# Questions on a minibinder for DDI1 homolog 2

The target, from protein DDI1 homolog 2: MGHHHHHHHHHHSSGHIEGRHMLLTVYCVRRDLSEVTFSLQVDADFELHNFRALCELESGIPAAESQIVYAERPLTDNHRSLASYGLKDGDVVILRQ

The starting minibinder, 63 residues long: MSPERREFLEDLANAVTLNMAQGLPAPNLSNYEFTDEDKAFMVEVAEKNRPEYAADLREELAQ

The predicted pose of the binder on its target:
């Protein structure tokens, strides 16, 4: 997928998308108060509902029943991107049931 | 399959294949219990949205 100079809409396509990869640490607290920590590598443009699905895969907490907390605030809009909530590489979120 | 489970499986298939497209490691799918129907649906989602990674998703689900 190359760099194209075509249609006189030239736009250097080399290095197109600078991926905003993030390694997030998830501190998971289950209903029985057991705790587990896991890491997820995600794209910053993931929407929250996709992130919830990755969390369910790792934790077993159903995406429909999970609460994700970042900087002491619950994240509630499944259609916002992780970056729009201010999440950055190296950040920690709390996942609880 | 319930609508809630379909949404989860769709979200998961899209997340996994997006990671593949970005060069990120695939999440470990082997410890989650997927039925054959679940797997077929996830591959169908990938064939629609990111067909170039559908075979890779099938392989990850087979482990």
């Amino acid at each position: 997928m190359g760099h194209h100079h075509h249609h006189h809409h030239h736009h250097h396509s080399s290095g197109h998308i600078e991926g905003r990869h993030m390694l997030l640490t998830v501190y998971c607290v289950r209903r029985d108060l057991s705790e587990v920590t896991f890491s997820l590598q995600v794209d910053a443009d993931f929407e929250l509902h996709n992130f919830r699905a990755l969390c369910e895969l790792e934790s077993g907490i159903p995406a429909a029943e999970s609460q994700i907390v970042y900087a002491e605030r619950p994240l509630t809009d499944n259609h916002r991107s992780l970056a729009s909530y201010g999440l950055k590489d190296g950040d920690v979120v709390i996942l609880r049931q | 399959m319930s609508p809630e489970r379909r949404e989860f499986l769709e979200d998961l298939a899209n997340a996994v294949t997006l990671n593949m497209a970005q060069g990120l490691p695939a999440p470990n799918l082997s410890n989650y219990e997927f039925t054959d129907e679940d797997k077929a649906f996830m591959v169908e989602v990938a064939e629609k949205n990111r067909p170039e990674y559908a075979a890779d998703l099938r392989e990850e689900l087979a482990q």

The site centres on a target helix bearing His49, Asn50, Ala53, Leu54, Glu56 and Leu57. Beside it lie the target's Phe46, in a loop, and its strand residues His21, Gln41, Val42 and Asp43. The binder lays its first helix across this surface, and the loop that follows runs from the target's strands back to Leu57.

Every structure and every change in binding here comes from computer prediction, with nothing measured at the bench. Each design makes two swaps in the incumbent, the best binder so far, which at first is the starting sequence.

## The binder's first helix and its surroundings

Q: With leucine in place of Phe8 and serine in place of Ala15, is binding tightened or loosened?

A: Greatly loosened, by the look of the prediction. In the incumbent, Phe8 rests on target Ala53 and Glu56, and Ala15 on target Phe46 and Leu54. The variant cannot be placed reliably, so its contacts are unknown. Both swaps reduce nonpolar surface on the binding face, which may be the cause.

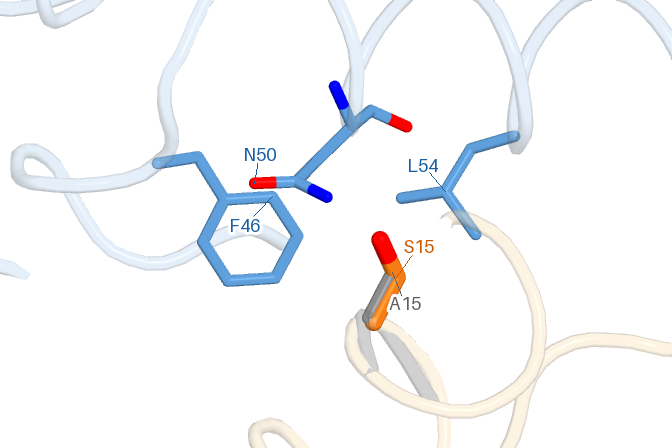
Serine (orange) in place of Ala15 (gray), overlaid on the earlier pose, with target Phe46, Asn50 and Leu54 (blue). Here and below, any dashes link polar atoms that lie close in one sampled model; only those that persist from model to model count as bonds in the text.

Q: Do tyrosine in place of Glu4 and phenylalanine in place of Leu12 do anything to binding at all?

A: Not really; the pair is predicted to be neutral, and the incumbent stays. The binder does sit differently, though. Leu12 lies against target Ala53 and Leu57, whereas Phe12 meets target Val92, and position 4 goes from grazing target Ala64 to grazing Glu72. A similar outcome can hide a different interface.

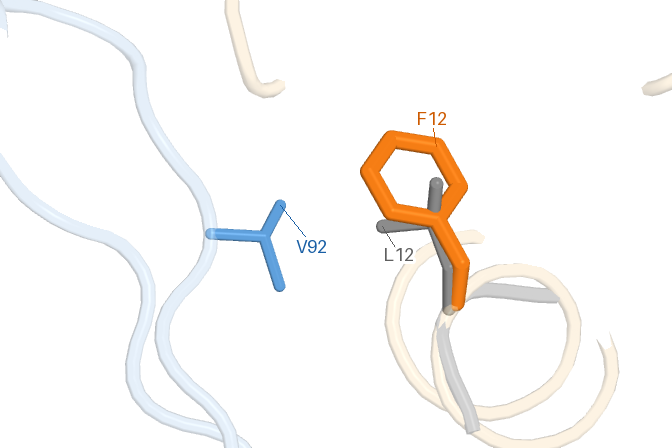
Phenylalanine in place of Leu12 beside target Val92, with the old binder overlaid on the new pose.

Q: Is binding preserved with leucine in place of Glu4 and isoleucine in place of Phe8?

A: No, predicted binding is reduced. In another arrangement, Ile8 meets target Val69 and Glu72 instead of Ala53 and Glu56, while Leu4 finds no lasting partner. Perhaps a branched side chain fits the original seat of Phe8 poorly.

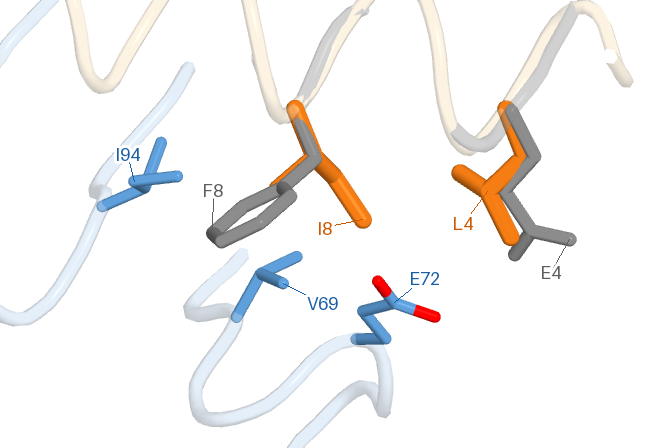
Leucine in place of Glu4 and isoleucine in place of Phe8, overlaid near target Val69, Glu72 and Ile94.

Q: How does binding shift, if at all, with serine in place of Ala15 and glutamate in place of Leu18?

A: It shifts far downward in the prediction. Ser15 keeps the contacts with target Phe46 and Leu54 and adds hydrogen bonding to Asn50. Glu18 still lies on target Phe46 but brings a negative charge close to Asp43. Repulsion, or the cost of burying polar groups, may outweigh the new bonding.

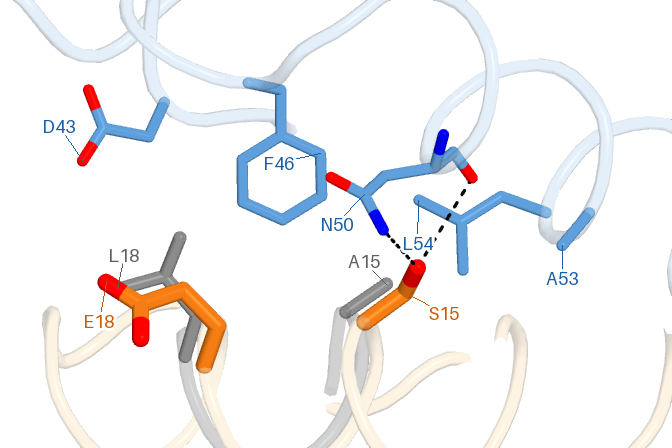
Serine in place of Ala15 and glutamate in place of Leu18, with target Asp43, Phe46, Asn50 and Leu54.

Q: Do tyrosine in place of Ala15 and leucine in place of Gln22 favour binding or disfavour it?

A: They are predicted to disfavour it heavily, and no trustworthy arrangement emerges. A tyrosine ring may be too big for the space Ala15 fills against target Phe46 and Leu54. Leucine also cannot reproduce the side-chain hydrogen bond from Gln22 to target His21.

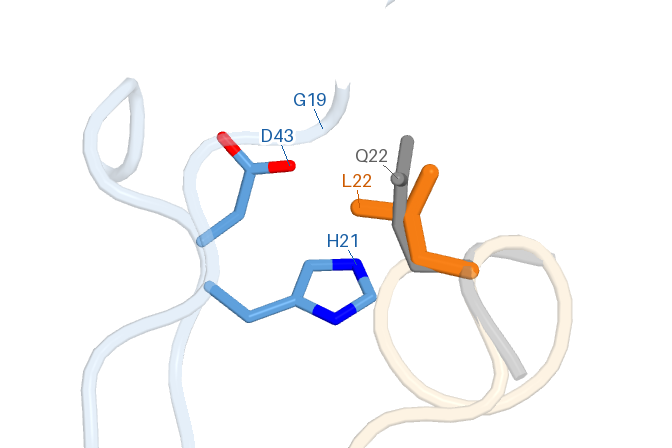
Leucine in place of Gln22, overlaid on the earlier pose, with target Gly19, His21 and Asp43.

## Around target His49 and Phe46

Q: With glutamate in place of Asp11 and leucine in place of Phe34, does binding tighten or loosen?

A: It loosens sharply, as modelled. Asp11 hydrogen-bonds to target His49, but Glu11, in a different docking, lies on target Tyr27 and Ile94 and forms a salt bridge with Arg96. In the binder's loop, position 34 loses its faint touch on target Leu57. An attractive salt bridge says little about the whole interface.

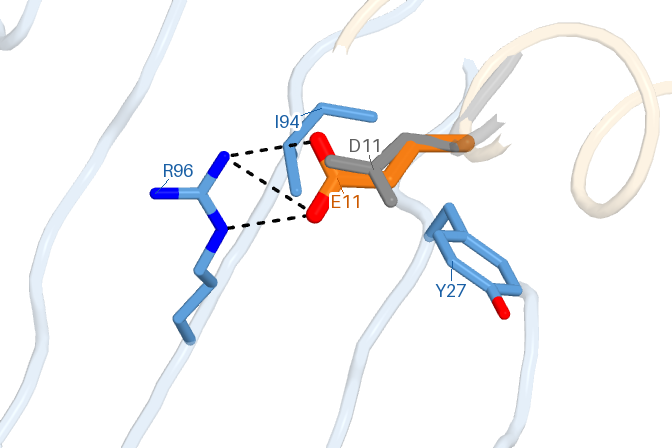
Glutamate in place of Asp11, overlaid near target Tyr27, Ile94 and Arg96.

Q: Do asparagine in place of Asp11 and glutamine in place of Asn19 have any effect on binding?

A: Yes, they strengthen predicted binding, and this design becomes the incumbent. Asn11 keeps the hydrogen bond to target His49 without carrying a charge. Gln19 keeps the bond to the backbone of target Gln41 and the contact with Phe46, and, being one carbon longer, also reaches Leu54. Binder Ala15 loses target Phe46. Shedding charge near an acidic surface may help, as may the added reach; both swaps go forward.

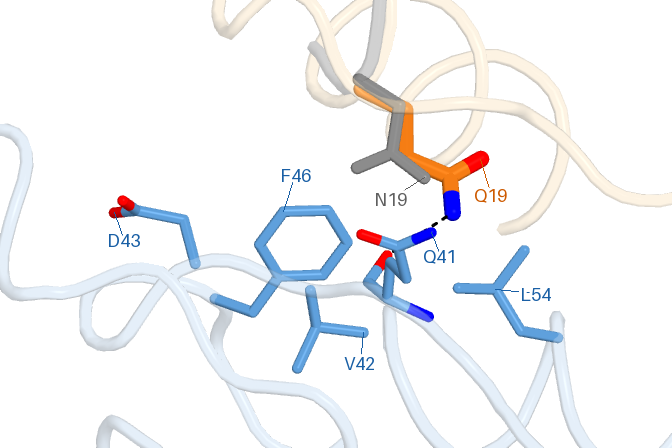
Glutamine in place of Asn19, with target Gln41, Phe46 and Leu54.

Q: Is binding preserved with aspartate back in place of Asn11 and glutamate in place of Asp38?

A: No, it is computed to fall a long way. Either residue at 11 bonds to target His49, and position 38, on the second helix, has no stable target contact before or after. Binder Gln19 loses target Leu54, while binder Tyr32 gains a hydrogen bond to target Glu56. These contacts hardly explain so large a drop, which casts suspicion on the restored charge.

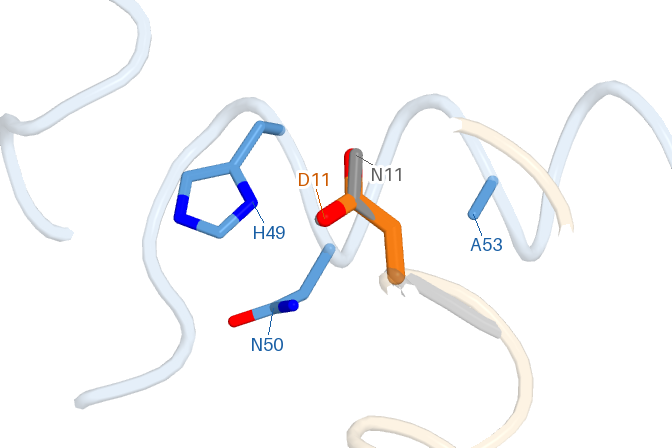
Aspartate in place of Asn11, with target His49, Asn50 and Ala53.

Q: Can you tell how binding shifts with asparagine in place of Leu18 and leucine in place of Gln22?

A: It hardly shifts in the prediction, so neither swap is kept. Position 18 still rests on target Phe46 and position 22 on target Asp43. Again binder Tyr32 gains target Glu56 as Gln19 lets go of target Leu54. Position 18 apparently accepts a polar side chain that is uncharged.

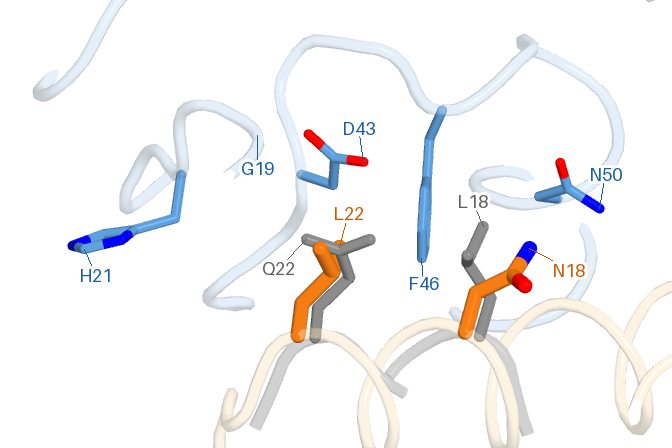
Asparagine in place of Leu18 and leucine in place of Gln22, with target His21, Asp43 and Phe46.

## The binder's loop and the helix beside it

Q: Do valine in place of Ala15 and asparagine in place of Leu24 favour binding or disfavour it?

A: Neither, the prediction suggests, and the incumbent stands. Val15 adds target Phe46 to alanine's contacts with Asn50 and Leu54. Leu24 covers target His21, Gln41, Val42 and Asp43, but Asn24 only brushes His21 as the binder shifts. A gain on the helix may be offsetting a loss in the loop.

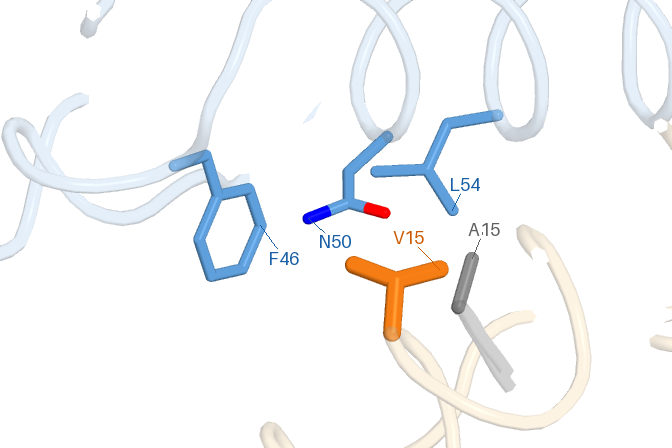
Valine in place of Ala15, with target Phe46, Asn50 and Leu54.

Q: With valine in place of Leu24 and glutamate in place of Pro27, is binding tightened or loosened?

A: Much loosened, going by the model. The shorter Val24 holds target His21 and Val42 but misses Gln41 and Asp43. Glu27 stays on target Leu54 and Leu57 while setting its charge beside Glu58. Binder Leu12 and Leu29 lose packing too. Repulsion, lost reach and a floppier loop could all contribute.

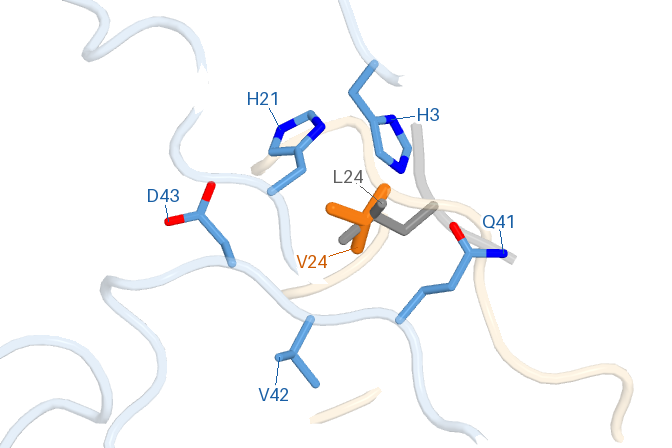
Valine in place of Leu24, with target His21, Gln41, Val42 and Asp43.

Q: Do histidine in place of Asn11 and asparagine in place of Pro27 change binding at all?

A: Not really; computed binding is about level, and the swaps are left behind. His11 preserves the hydrogen bond to target His49. Asn27 gives up target Leu54 but keeps Leu57 and hydrogen-bonds to Glu58. So proline seems dispensable here, and histidine, usually uncharged, seems an acceptable stand-in at 11.

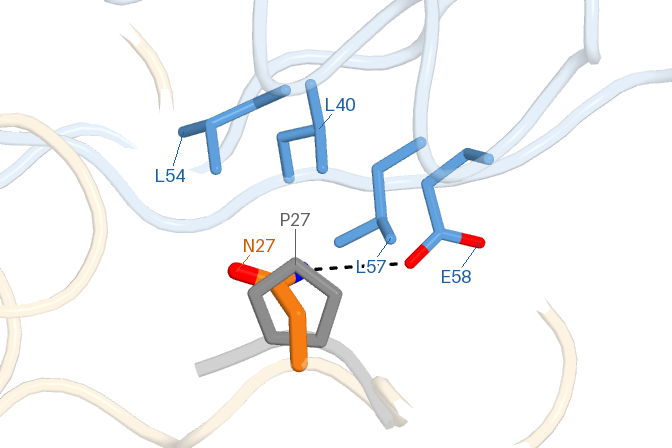
Asparagine in place of Pro27, with target Leu54, Leu57 and Glu58.

Q: Does binding hold up with aspartate in place of Asn11 and isoleucine in place of Pro27?

A: No, it is predicted to be greatly reduced. Ile27 retains target Leu54 but loses Leu57 and Glu58. Asp11 still bonds to target His49, and its backbone gains a bond to Asn50. Both returns to aspartate accompany large losses, which suggests the charge is unwelcome, though neither tests it alone.

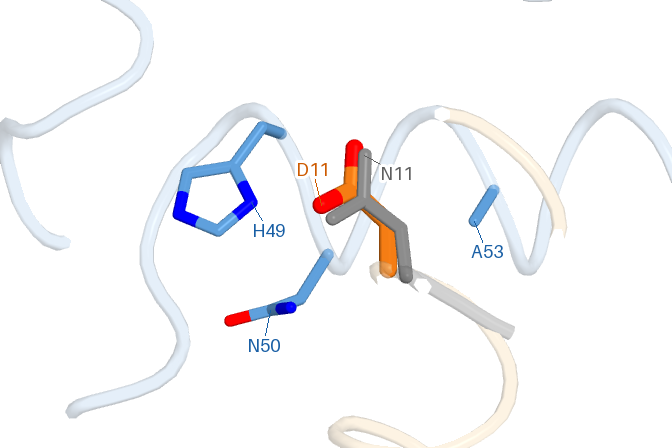
Aspartate in place of Asn11, beside target His49, Asn50 and Ala53.

Q: Which way does binding move, if any, with tyrosine in place of Phe8 and asparagine in place of Leu24?

A: Steeply downward, as computed. Tyr8 sits on target Ala53 and Glu56 just as phenylalanine does, and Asn24 hydrogen-bonds to target His21 and Gln41 but leaves Val42 and Asp43. Binder Leu12 loses target Leu57. The new polar bonds may be poor payment for the lost packing.

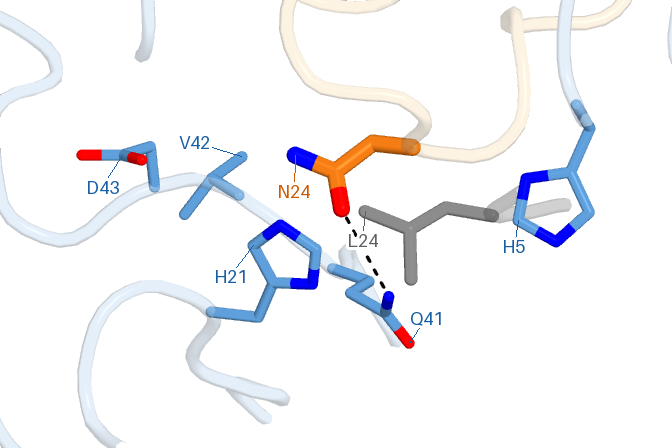
Asparagine in place of Leu24, with target His21, Gln41, Val42 and Asp43.

Q: Do leucine in place of Val16 and asparagine in place of Leu24 work for binding or against it?

A: Against it, the model says. Either residue at 16 merely skims target Leu54, while Asn24 again trades leucine's broad contact for hydrogen bonds to target His21 and Gln41. Asparagine at 24 has now appeared in a level design, a worse one and a much worse one, so any cost seems to depend on its companion.

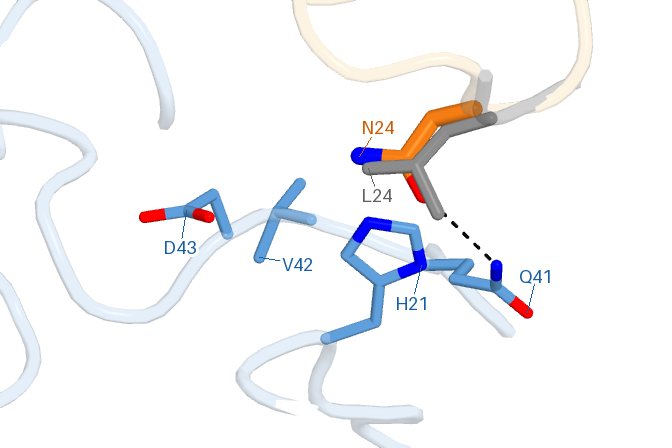
Asparagine in place of Leu24, among target His21, Gln41, Val42 and Asp43.

## The flanks of the site, near target Asp43 and Glu56

Q: With glutamate in place of Leu18 and aspartate in place of Phe34, is binding tighter or looser?

A: Far looser, by the look of the model. Glu18 keeps leucine's contact with target Phe46 but once more sits near Asp43. Asp34 loses the light contact with target Leu57, and binder Gln19 slips off target Leu54. Repulsion at 18 would fit both designs that put glutamate there.

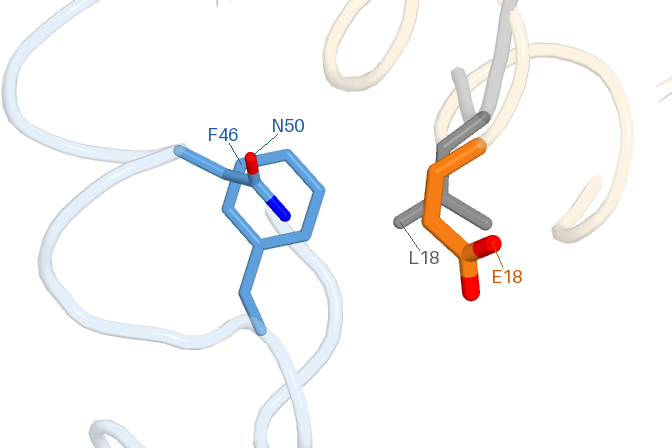
Glutamate in place of Leu18, with target Phe46 and Asn50.

Q: Do valine in place of Leu18 and arginine in place of Tyr32 do anything to binding?

A: Not really; the prediction is about even, and the incumbent remains. Val18 touches target Asp43 as well as Phe46. Arg32 lies on target Leu57, like the tyrosine, and adds hydrogen bonds to the target backbone from Glu56 through Ser59. Packing lost by binder Gln19 and Pro27 may cancel that gain.

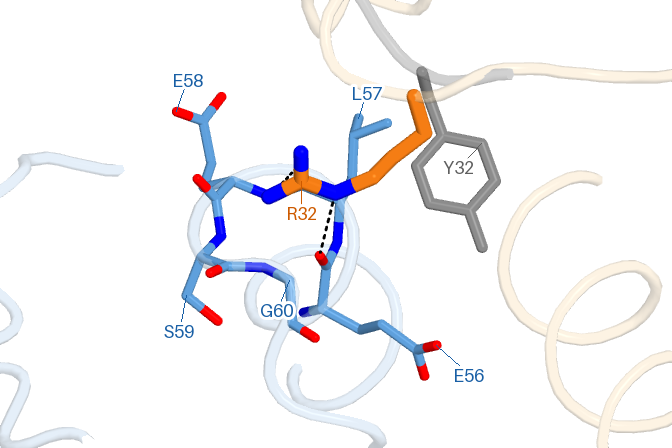
Arginine in place of Tyr32, with target Glu56, Leu57, Glu58 and Ser59.

Q: Is binding preserved with tyrosine in place of Phe8 and glutamate in place of Leu24?

A: No, modelled binding drops severely. The binder docks differently, with Tyr8 on target Ala71, Glu72 and Ile94 instead of Ala53 and Glu56, and Glu24 without a settled partner. An acid is probably ill suited to leucine's seat beside target Val42 and Asp43, though the tyrosine may share the blame.

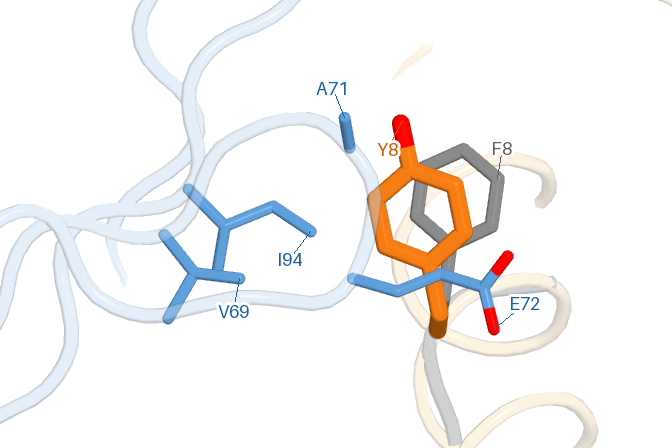
Tyrosine in place of Phe8, overlaid near target Val69, Ala71, Glu72 and Ile94.

Q: How does binding shift, if at all, with methionine in place of both Phe8 and Leu24?

A: It shifts upward in the prediction, making this the incumbent. Met8 keeps target Ala53 and Glu56 and reaches Ala63. Met24 holds target His21, Gln41 and Val42, releasing Asp43. As the binder adjusts, its Glu4 settles on target Ala64, its Leu12 adds target Leu54, and its Asn11 backbone bonds to target Asn50, while its Ala15, Gln19 and Pro25 shed some packing. Flexible, unbranched nonpolar side chains may allow a closer fit, but neither swap can be credited separately.

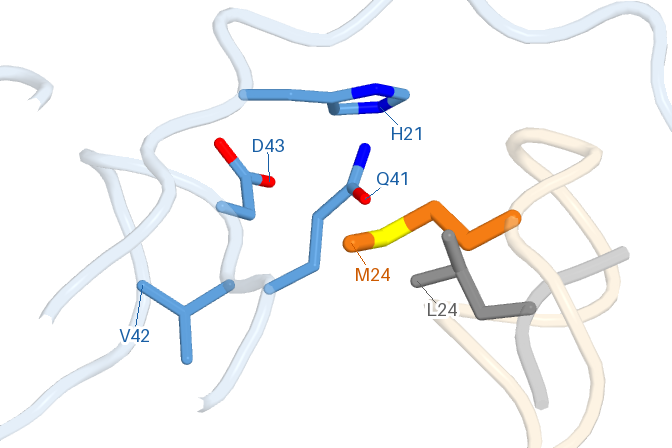
Methionine in place of Leu24, with target His21, Gln41, Val42 and Asp43.

## The whole interface

The best design carries Met8, Asn11, Gln19 and Met24. It is predicted to bind far better than the start, and its interface is modelled with confidence.

Its sequence: MSPERREMLENLANAVTLQMAQGMPAPNLSNYEFTDEDKAFMVEVAEKNRPEYAADLREELAQ

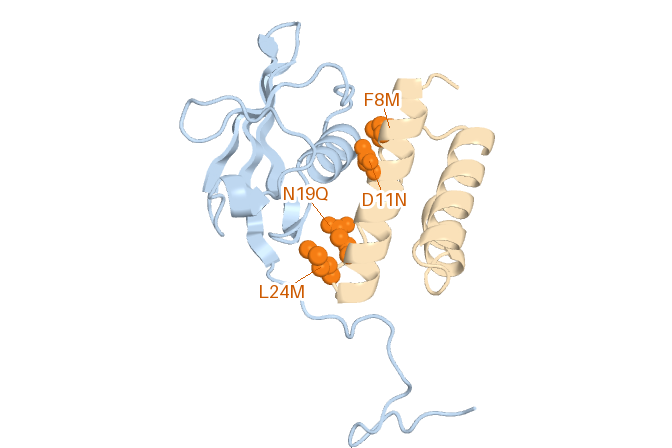
The whole final complex, with the target pale blue, the binder pale orange and side chains that differ from the start as orange spheres.

What does this target want from a binder? Because the swaps come in pairs, each preference is an inference. The predictions favour a nonpolar core in which binder Leu12, Ala15 and Leu18 cover target Phe46, Ala53 and Leu54, while binder Pro27, Leu29, Tyr32 and Phe34 gather around target Leu57. Position 15 fares best small and nonpolar, as alanine or valine. At the flanks, the favoured pairing is methionine at 8, against the target helix, and at 24, against the strands.

The predictions also favour uncharged hydrogen-bonding groups around that core, with binder Asn11 facing target His49, Gln19 the backbone of target Gln41, Gln22 target Asp43, and Tyr32 target Glu56. Binder Ala21 pairs its backbone with target His16 and Ile17, but these, like His21, lie in what looks like a purification tag and its linker, so they may be absent from the natural protein.

The predictions disfavour designs with acids at binder positions 11, 18, 24 or 27, on a site already bordered by target Asp43, Glu56 and Glu58. They also disfavour those with serine or tyrosine at 15, or with leucine, isoleucine or tyrosine at 8. Where extra hydrogen bonds come at the price of nonpolar packing, they show no gain in predicted binding.